# Minibinder design against ketosteroid isomerase from Actinomycetes

Target sequence: MPTPTPSAVFEALIHGIATGRRDRLHELYAENAEVRHAFGMVGTTAWHGSDEIREHFASPAAAALQFDVANLVIHRTDDPEVVIGEFDYHALIVATGKRFEVANIVVMRVRDGKIVESRDYHNHLALAHAVGRLPEVVAALG

Starting binder: SKKLRRIFKKIVKKLLKELKENPSKENVAELLATLFVFQFFGFYPGIISEKDLKKVMELYKKFQKQ

Predicted starting complex, target first:
Amino acid sequence: MPTPTPSAVFEALIHGIATGRRDRLHELYAENAEVRHAFGMVGTTAWHGSDEIREHFASPAAAALQFDVANLVIHRTDDPEVVIGEFDYHALIVATGKRFEVANIVVMRVRDGKIVESRDYHNHLALAHAVGRLPEVVAALG
Amino acid sequence: SKKLRRIFKKIVKKLLKELKENPSKENVAELLATLFVFQFFGFYPGIISEKDLKKVMELYKKFQKQ
Repeated sequence: MPTPTPSAVFEALIHGIATGRRDRLHELYAENAEVRHAFGMVGTTAWHGSDEIREHFASPAAAALQFDVANLVIHRTDDPEVVIGEFDYHALIVATGKRFEVANIVVMRVRDGKIVESRDYHNHLALAHAVGRLPEVVAALG
Repeated sequence: SKKLRRIFKKIVKKLLKELKENPSKENVAELLATLFVFQFFGFYPGIISEKDLKKVMELYKKFQKQ
């Protein structure tokens, strides 16, 4: 089998998220991969290695949401291992009918067909606002 | 941050208590959506017990059948 390109790996991640097949997403990552959220309200957070990444994706809370991913644009860079993807989440909270939309950027390094490093830039403020938790999150930050 | 993790745990415990007192579609959805958001902050797993999460998911599935 041909080794997937960084762009093909990015598309596979996005497809898995959009179809709700979260139980196997960790297989796209190298055993020692690192995922960082650089826009965290509490600073940078990170997941190291296959087990932590599997647990990150395995949240059953995602079952309460329907996701569509829109406006995917993948940019190749001068480094053949590195791609940057822009995409939007369009989400529905099934039980309440509430919808929200957020933009995302991911900077991904792919080596030997596996993600070895990912810097994920999600809009944590918009997420907290969409679920009505922004006041509590702000208060927790002091 | 240990302090912020503790505060987020308190939020989840409050929502669990509200769900116990009033098991409804809306309270299950609020708890699940809150857990989904908190995973982005790096606090999942460990912010809710496996036992409690299993009970929440059972209620969710029950309400999906109605």

All structures and binding effects here are model predictions, and experiments might show something different.

## 1. Y44→R

Binder loop residue Y44 only grazes target S59 and P60. The predicted affinity with Y44→R exceeds that of the starting design, and the mutation is kept. R44 has no stable contact in this model, though binder F41 gains a backbone hydrogen bond to target T45. The benefit may therefore be indirect.

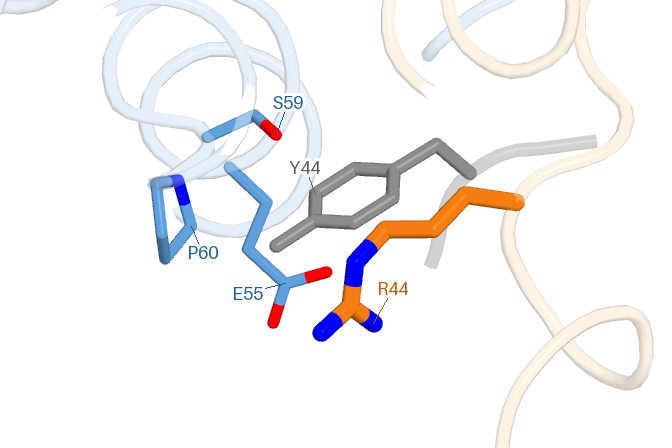
Y44→R near target E55, S59 and P60, with the old side chain gray, the new one orange and the target blue. In every panel, a dashed line is a polar contact in that particular model; the description keeps to bonds found in a majority of the models.

## 2. E26→L, L32→E, F41→L

In binder helix 2, E26 brushes target T96, L32 rests on A61, and F41 packs against H124 and A128 besides bonding to T45. Predicted binding is greatly reduced, so the mutations are dropped. No reliable pose emerges. A charge against nonpolar A61 or the missing ring could be responsible.

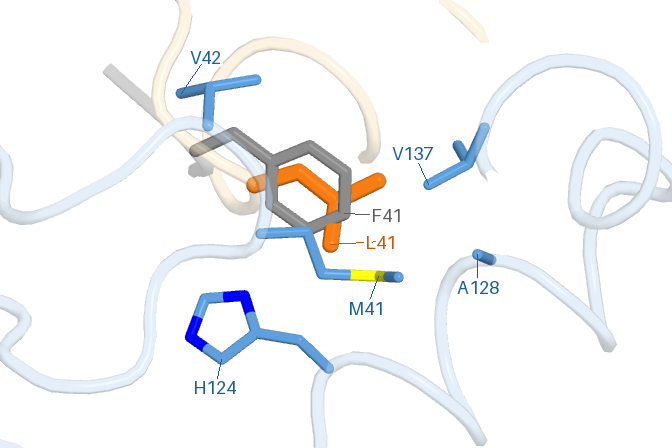
F41→L beside target M41, V42, H124, A128 and V137.

## 3. K3→R, L35→V, M57→F

Binder K3, in helix 1, has no lasting contact. L35 in helix 2 touches target A61, and M57 in helix 3 touches P60. This variant is expected to stick better than the best design so far and replaces it. R3 hydrogen-bonds to the target's A140 backbone, V35 retains A61, and F57 covers both P60 and A63. A flat ring plausibly suits these small nonpolar residues, though any of the mutations could contribute.

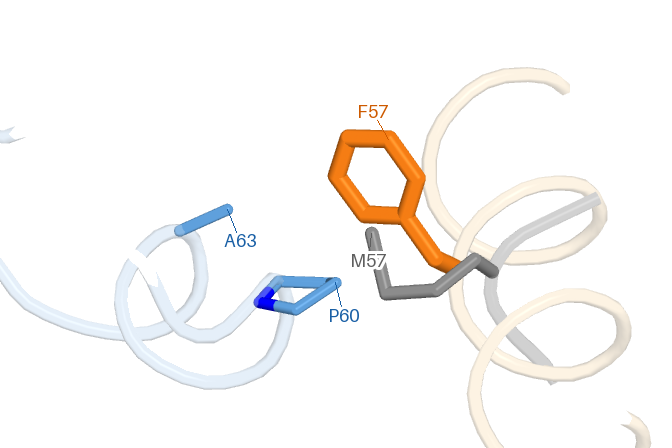
M57→F beside target P60 and A63.

## 4. L4→M, K14→E, A29→G, F40→Q

In binder helix 1, L4 lies against target V42, A140 and L141, while K14 has no steady partner. In helix 2, A29 skims target A95, and F40 contacts H37, H56, H122, H124 and L127. On this prediction, the mutations make binding stronger, and all are carried forward.

M4 keeps the same partners, E14 stays free and G29 makes only faint contact. Q40 retains L127 and a backbone hydrogen bond to target H37. Elsewhere, binder E26 and E30 settle on target T96, and E30 loses its salt bridge to R133. Glutamine may suit the histidine-rich site, but its effect is not isolated.

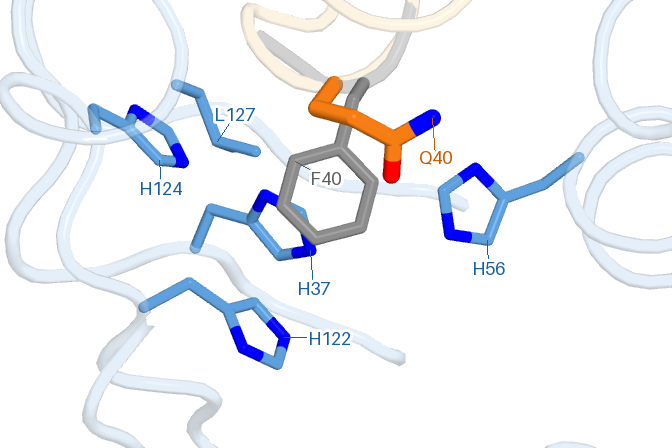
F40→Q among target H37, H56, H122, H124 and L127.

## 5. K54→Q

K54, in binder helix 3, makes no consistent target contact. Computed affinity with K54→Q roughly equals that of the best design so far, which stays. Q54 merely brushes target P60, suggesting that this position contributes little.

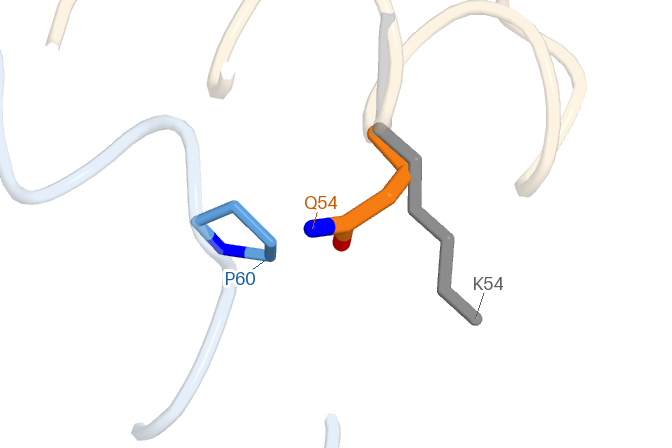
K54→Q near target P60.

## 6. F8→A

Binder F8 packs from helix 1 onto target V137. Predicted binding after F8→A is essentially unchanged, and the mutation is not adopted. A8 has no stable contact, but binder M4 now reaches V137, perhaps compensating for the ring.

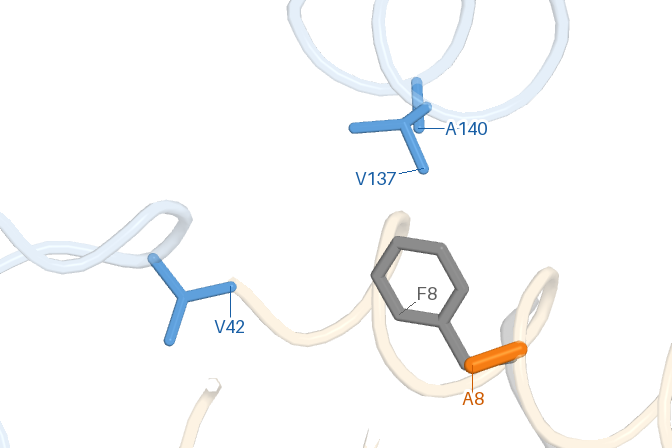
F8→A near target V42, V137 and A140.

## 7. Q40→L, F43→V, L53→F

Binder Q40 contacts target H37 and L127, loop residue F43 rests on V42, and L53 in helix 3 touches P60. The variant is predicted to stick worse than the best design so far and is discarded. L40 keeps the backbone bond but loses L127, V43 loses V42, and F53 adds A61. The lost packing may outweigh the gain.

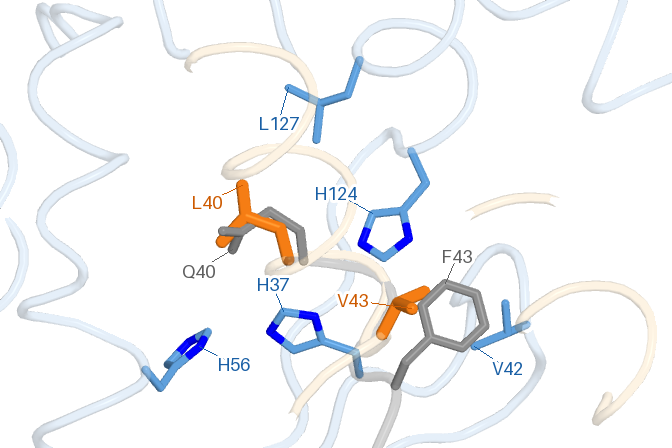
Q40→L and F43→V with target H37, V42, H56, H124 and L127.

## 8. I7→A, S24→T, R44→K

Binder I7, in helix 1, packs on target A140, and loop residue S24 has no steady partner. In the best design so far, R44 forms a salt bridge with target E52. The model predicts little difference in binding, so the mutations are left out. A7 only grazes A140 and T24 remains free. K44 preserves the bridge and hydrogen-bonds to the target's A46 backbone, so either positive side chain appears to fit.

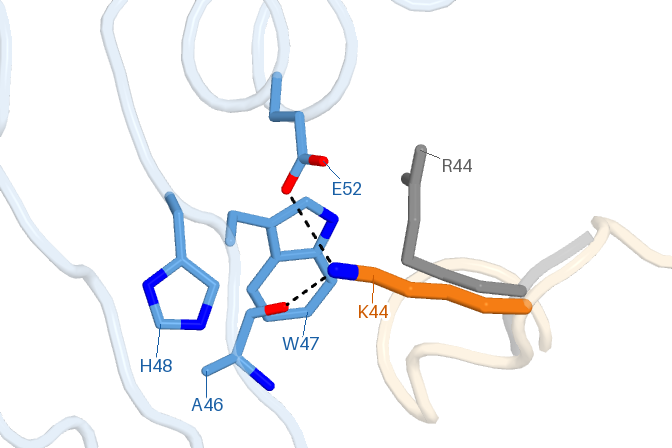
R44→K beside target A46, W47, H48 and E52.

## 9. F8→K, E26→D, V37→N, Y60→L

Binder F8 touches target V137, E26 touches T96, and V37 in helix 2 sits against L127 and V131. Y60, in helix 3, packs on target A63 and A64 and hydrogen-bonds to the A63 backbone. Predicted affinity trails far behind that of the best design so far, and the variant is rejected. The model finds no dependable pose. Polar asparagine on a hydrophobic patch is one possible cause among these mutations.

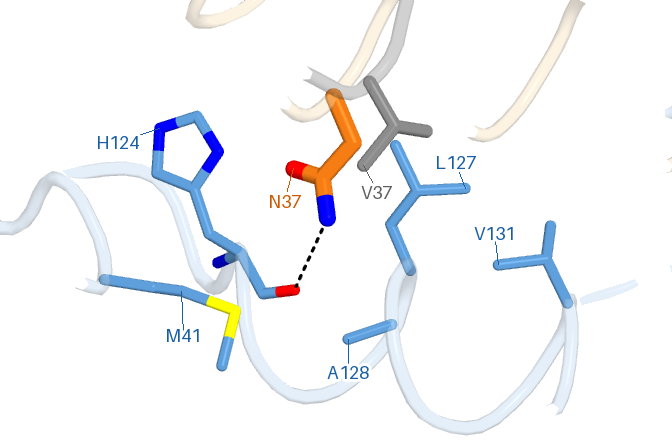
V37→N with target M41, H124, L127, A128 and V131.

## 10. F41→H

Binder F41 packs against target M41 and H124, with a backbone hydrogen bond to T45. Modelled binding after F41→H is about the same, and phenylalanine stays. H41 retains these contacts, touches target G40 and hydrogen-bonds to the M41 backbone. A polar ring can apparently fill the same space.

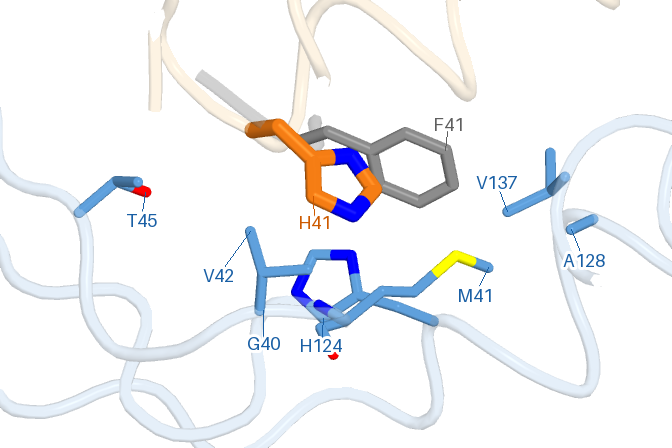
F41→H among target G40, M41, V42, T45, H124, A128 and V137.

## 11. E26→K, Q40→K, L53→M

Binder E26 rests on target T96, Q40 contacts H37 and L127, and L53 touches P60. This variant is expected to hold the target less well than the best design so far and is dropped. K26 loosens from T96, K40 trades L127 for H122, and M53 keeps P60. Lysine may sit poorly among histidines, although variant 7 also loses the L127 contact without adding a charge.

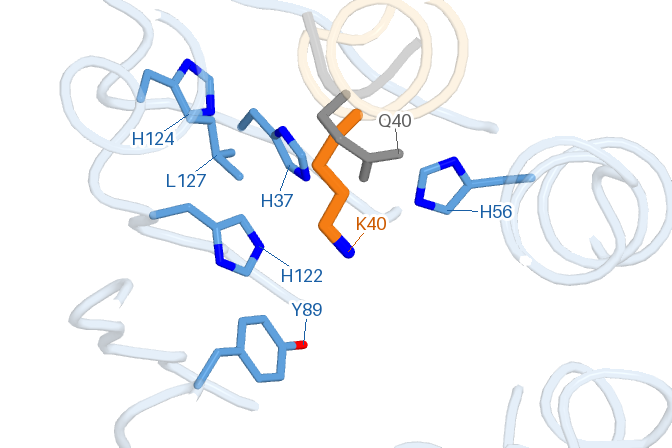
Q40→K near target H37, H56, Y89, H122, H124 and L127.

## 12. F8→S, R44→N, L53→M, Q64→I

Binder F8 touches target V137, R44 pairs with E52, L53 rests on P60, and Q64 in helix 3 skims V94. On this prediction, the mutations weaken binding, and none is kept. S8 and N44 lack stable contacts, M53 retains P60, and I64 reaches target A95. The lost salt bridge may contribute, as may the loss of packing by binder E26, E30 and A33.

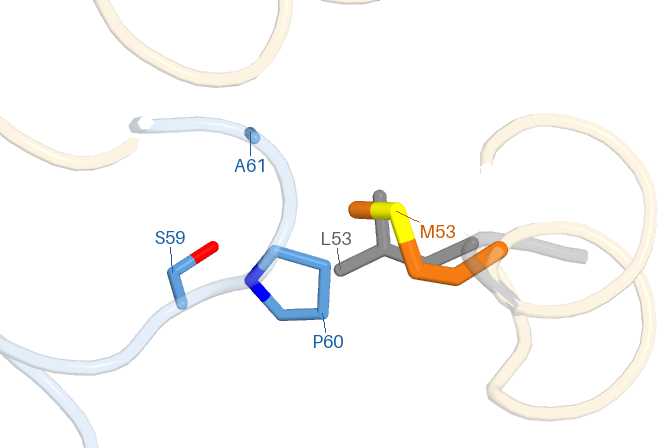
L53→M beside target S59, P60 and A61.

## 13. K25→H, F36→W, G42→D, R44→M

In binder helix 2, K25 touches target A95, and F36 nestles among R22, A61, A62, L65 and F67. In the loop, G42 grazes target T45 and W47, and R44 pairs with E52. Computed affinity about equals that of the best design so far, which is retained.

H25 keeps A95, W36 exchanges R22 for L127, D42 packs on T45, and M44 has no steady partner. The E52 bridge thus seems dispensable here, perhaps offset by the new packing.

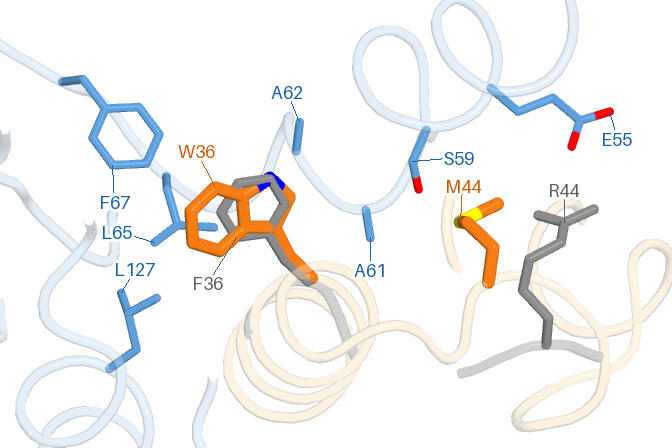
F36→W and R44→M with target E55, S59, A61, A62, L65, F67 and L127.

## 14. Y60→L

Binder Y60 covers target A63 and A64 and hydrogen-bonds to the A63 backbone. Predicted binding after Y60→L is reduced, so tyrosine stays. L60 keeps only the packing on A63, suggesting that the ring, its hydroxyl or both matter. This mutation may explain part of the larger drop in variant 9.

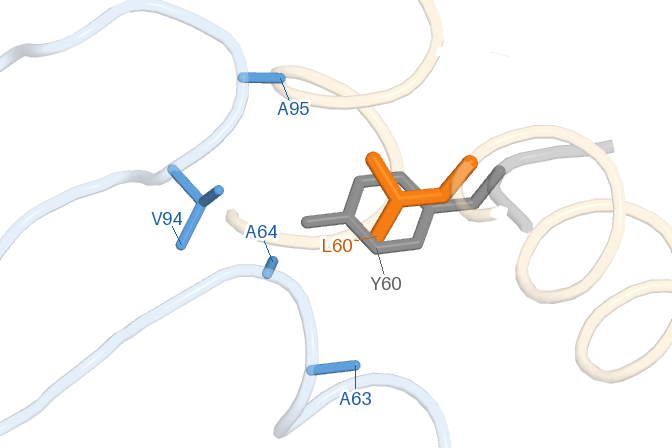
Y60→L near target A63, A64, V94 and A95.

## 15. I11→E, F38→E, F41→D, R44→T

Binder I11, in helix 1, lies against target R133 and E136, and F38 in helix 2 also touches R133. Binder F41 contacts target M41, T45 and H124, while R44 pairs with E52. The variant is predicted to stick worse than the best design so far and is set aside.

E11 forms a salt bridge with R133 but sits near like-charged E136. E38 hardly reaches R133, D41 adds hydrogen bonds to H124 and the M41 backbone, and T44 loses E52. The new bonds probably cannot repay the repulsion and the cost of shielding charges from water.

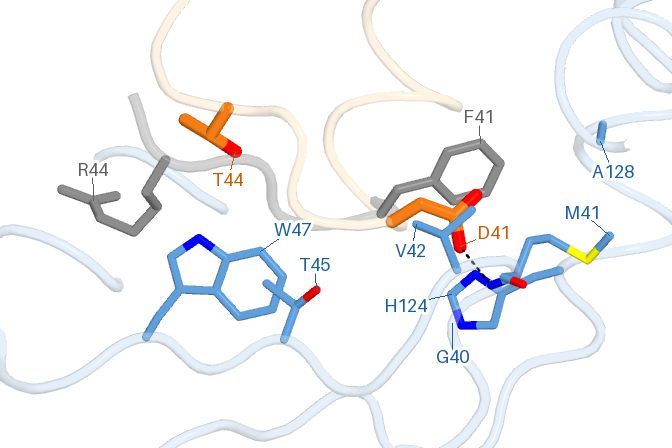
F41→D and R44→T with target G40, M41, V42, T45, W47, H124 and A128.

## 16. Q39→L

Binder Q39, in helix 2, hydrogen-bonds to target S59. On this prediction, Q39→L makes binding weaker, and it is not kept. L39 only brushes target W47, S59 and A61, so it likely gives up a useful polar bond for little packing.

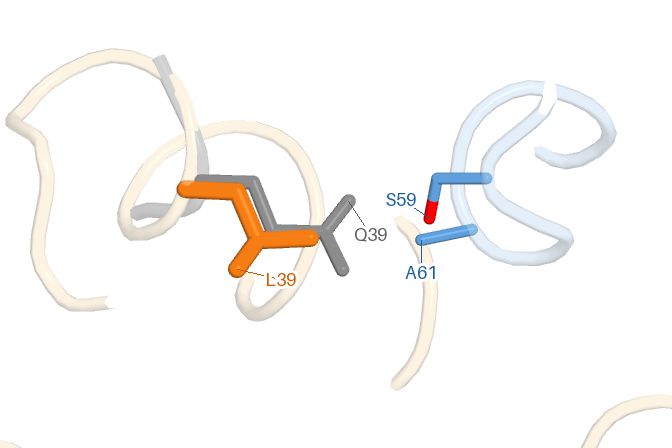
Q39→L beside target S59 and A61.

## What the predictions favor

The best design overall is variant 4, with a confidently modelled interface and far better predicted binding than the start. It carries K3→R, L4→M, K14→E, A29→G, L35→V, F40→Q, Y44→R and M57→F.

Final binder: SKRMRRIFKKIVKELLKELKENPSKENVGELLATVFVFQQFGFRPGIISEKDLKKVFELYKKFQKQ

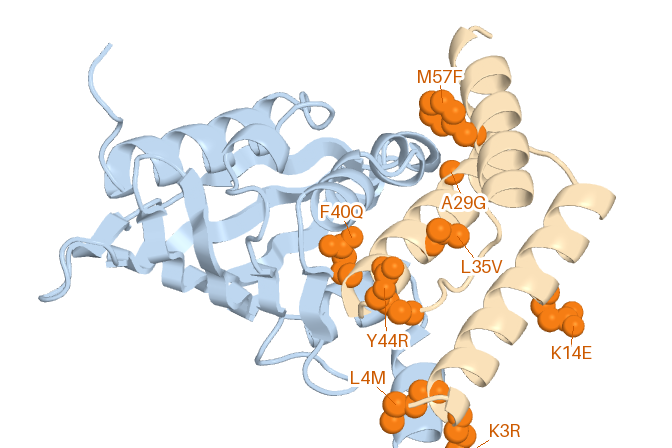
The final complex, with the target pale blue, the binder pale orange and side chains that differ from the start as orange spheres.

Single mutations give the clearest guidance. The predictions favor binder Q39 for hydrogen bonding to target S59, Y60 against A63 and A64, and arginine over tyrosine at binder position 44, near target E52. Phenylalanine and histidine both suit binder position 41, while F8 and K54 appear replaceable.

Contacts and combined mutations suggest the rest. Binder helix 2 carries most of the interface, with nonpolar L32 and V35 on target A61, an aromatic residue at 36 against L65 and F67, nonpolar V37 on L127 and V131, and neutral, polar Q40 by H37. On the flanks, binder M4 covers target V42, A140 and L141, while binder F43 covers V42, and L53 and F57 cover P60.

The predictions disfavor leucine at binder positions 39 and 60. Less certainly, they argue against charged or polar side chains at 32 and 37, leucine or lysine at 40, and acidic replacements at 11, 38 and 41.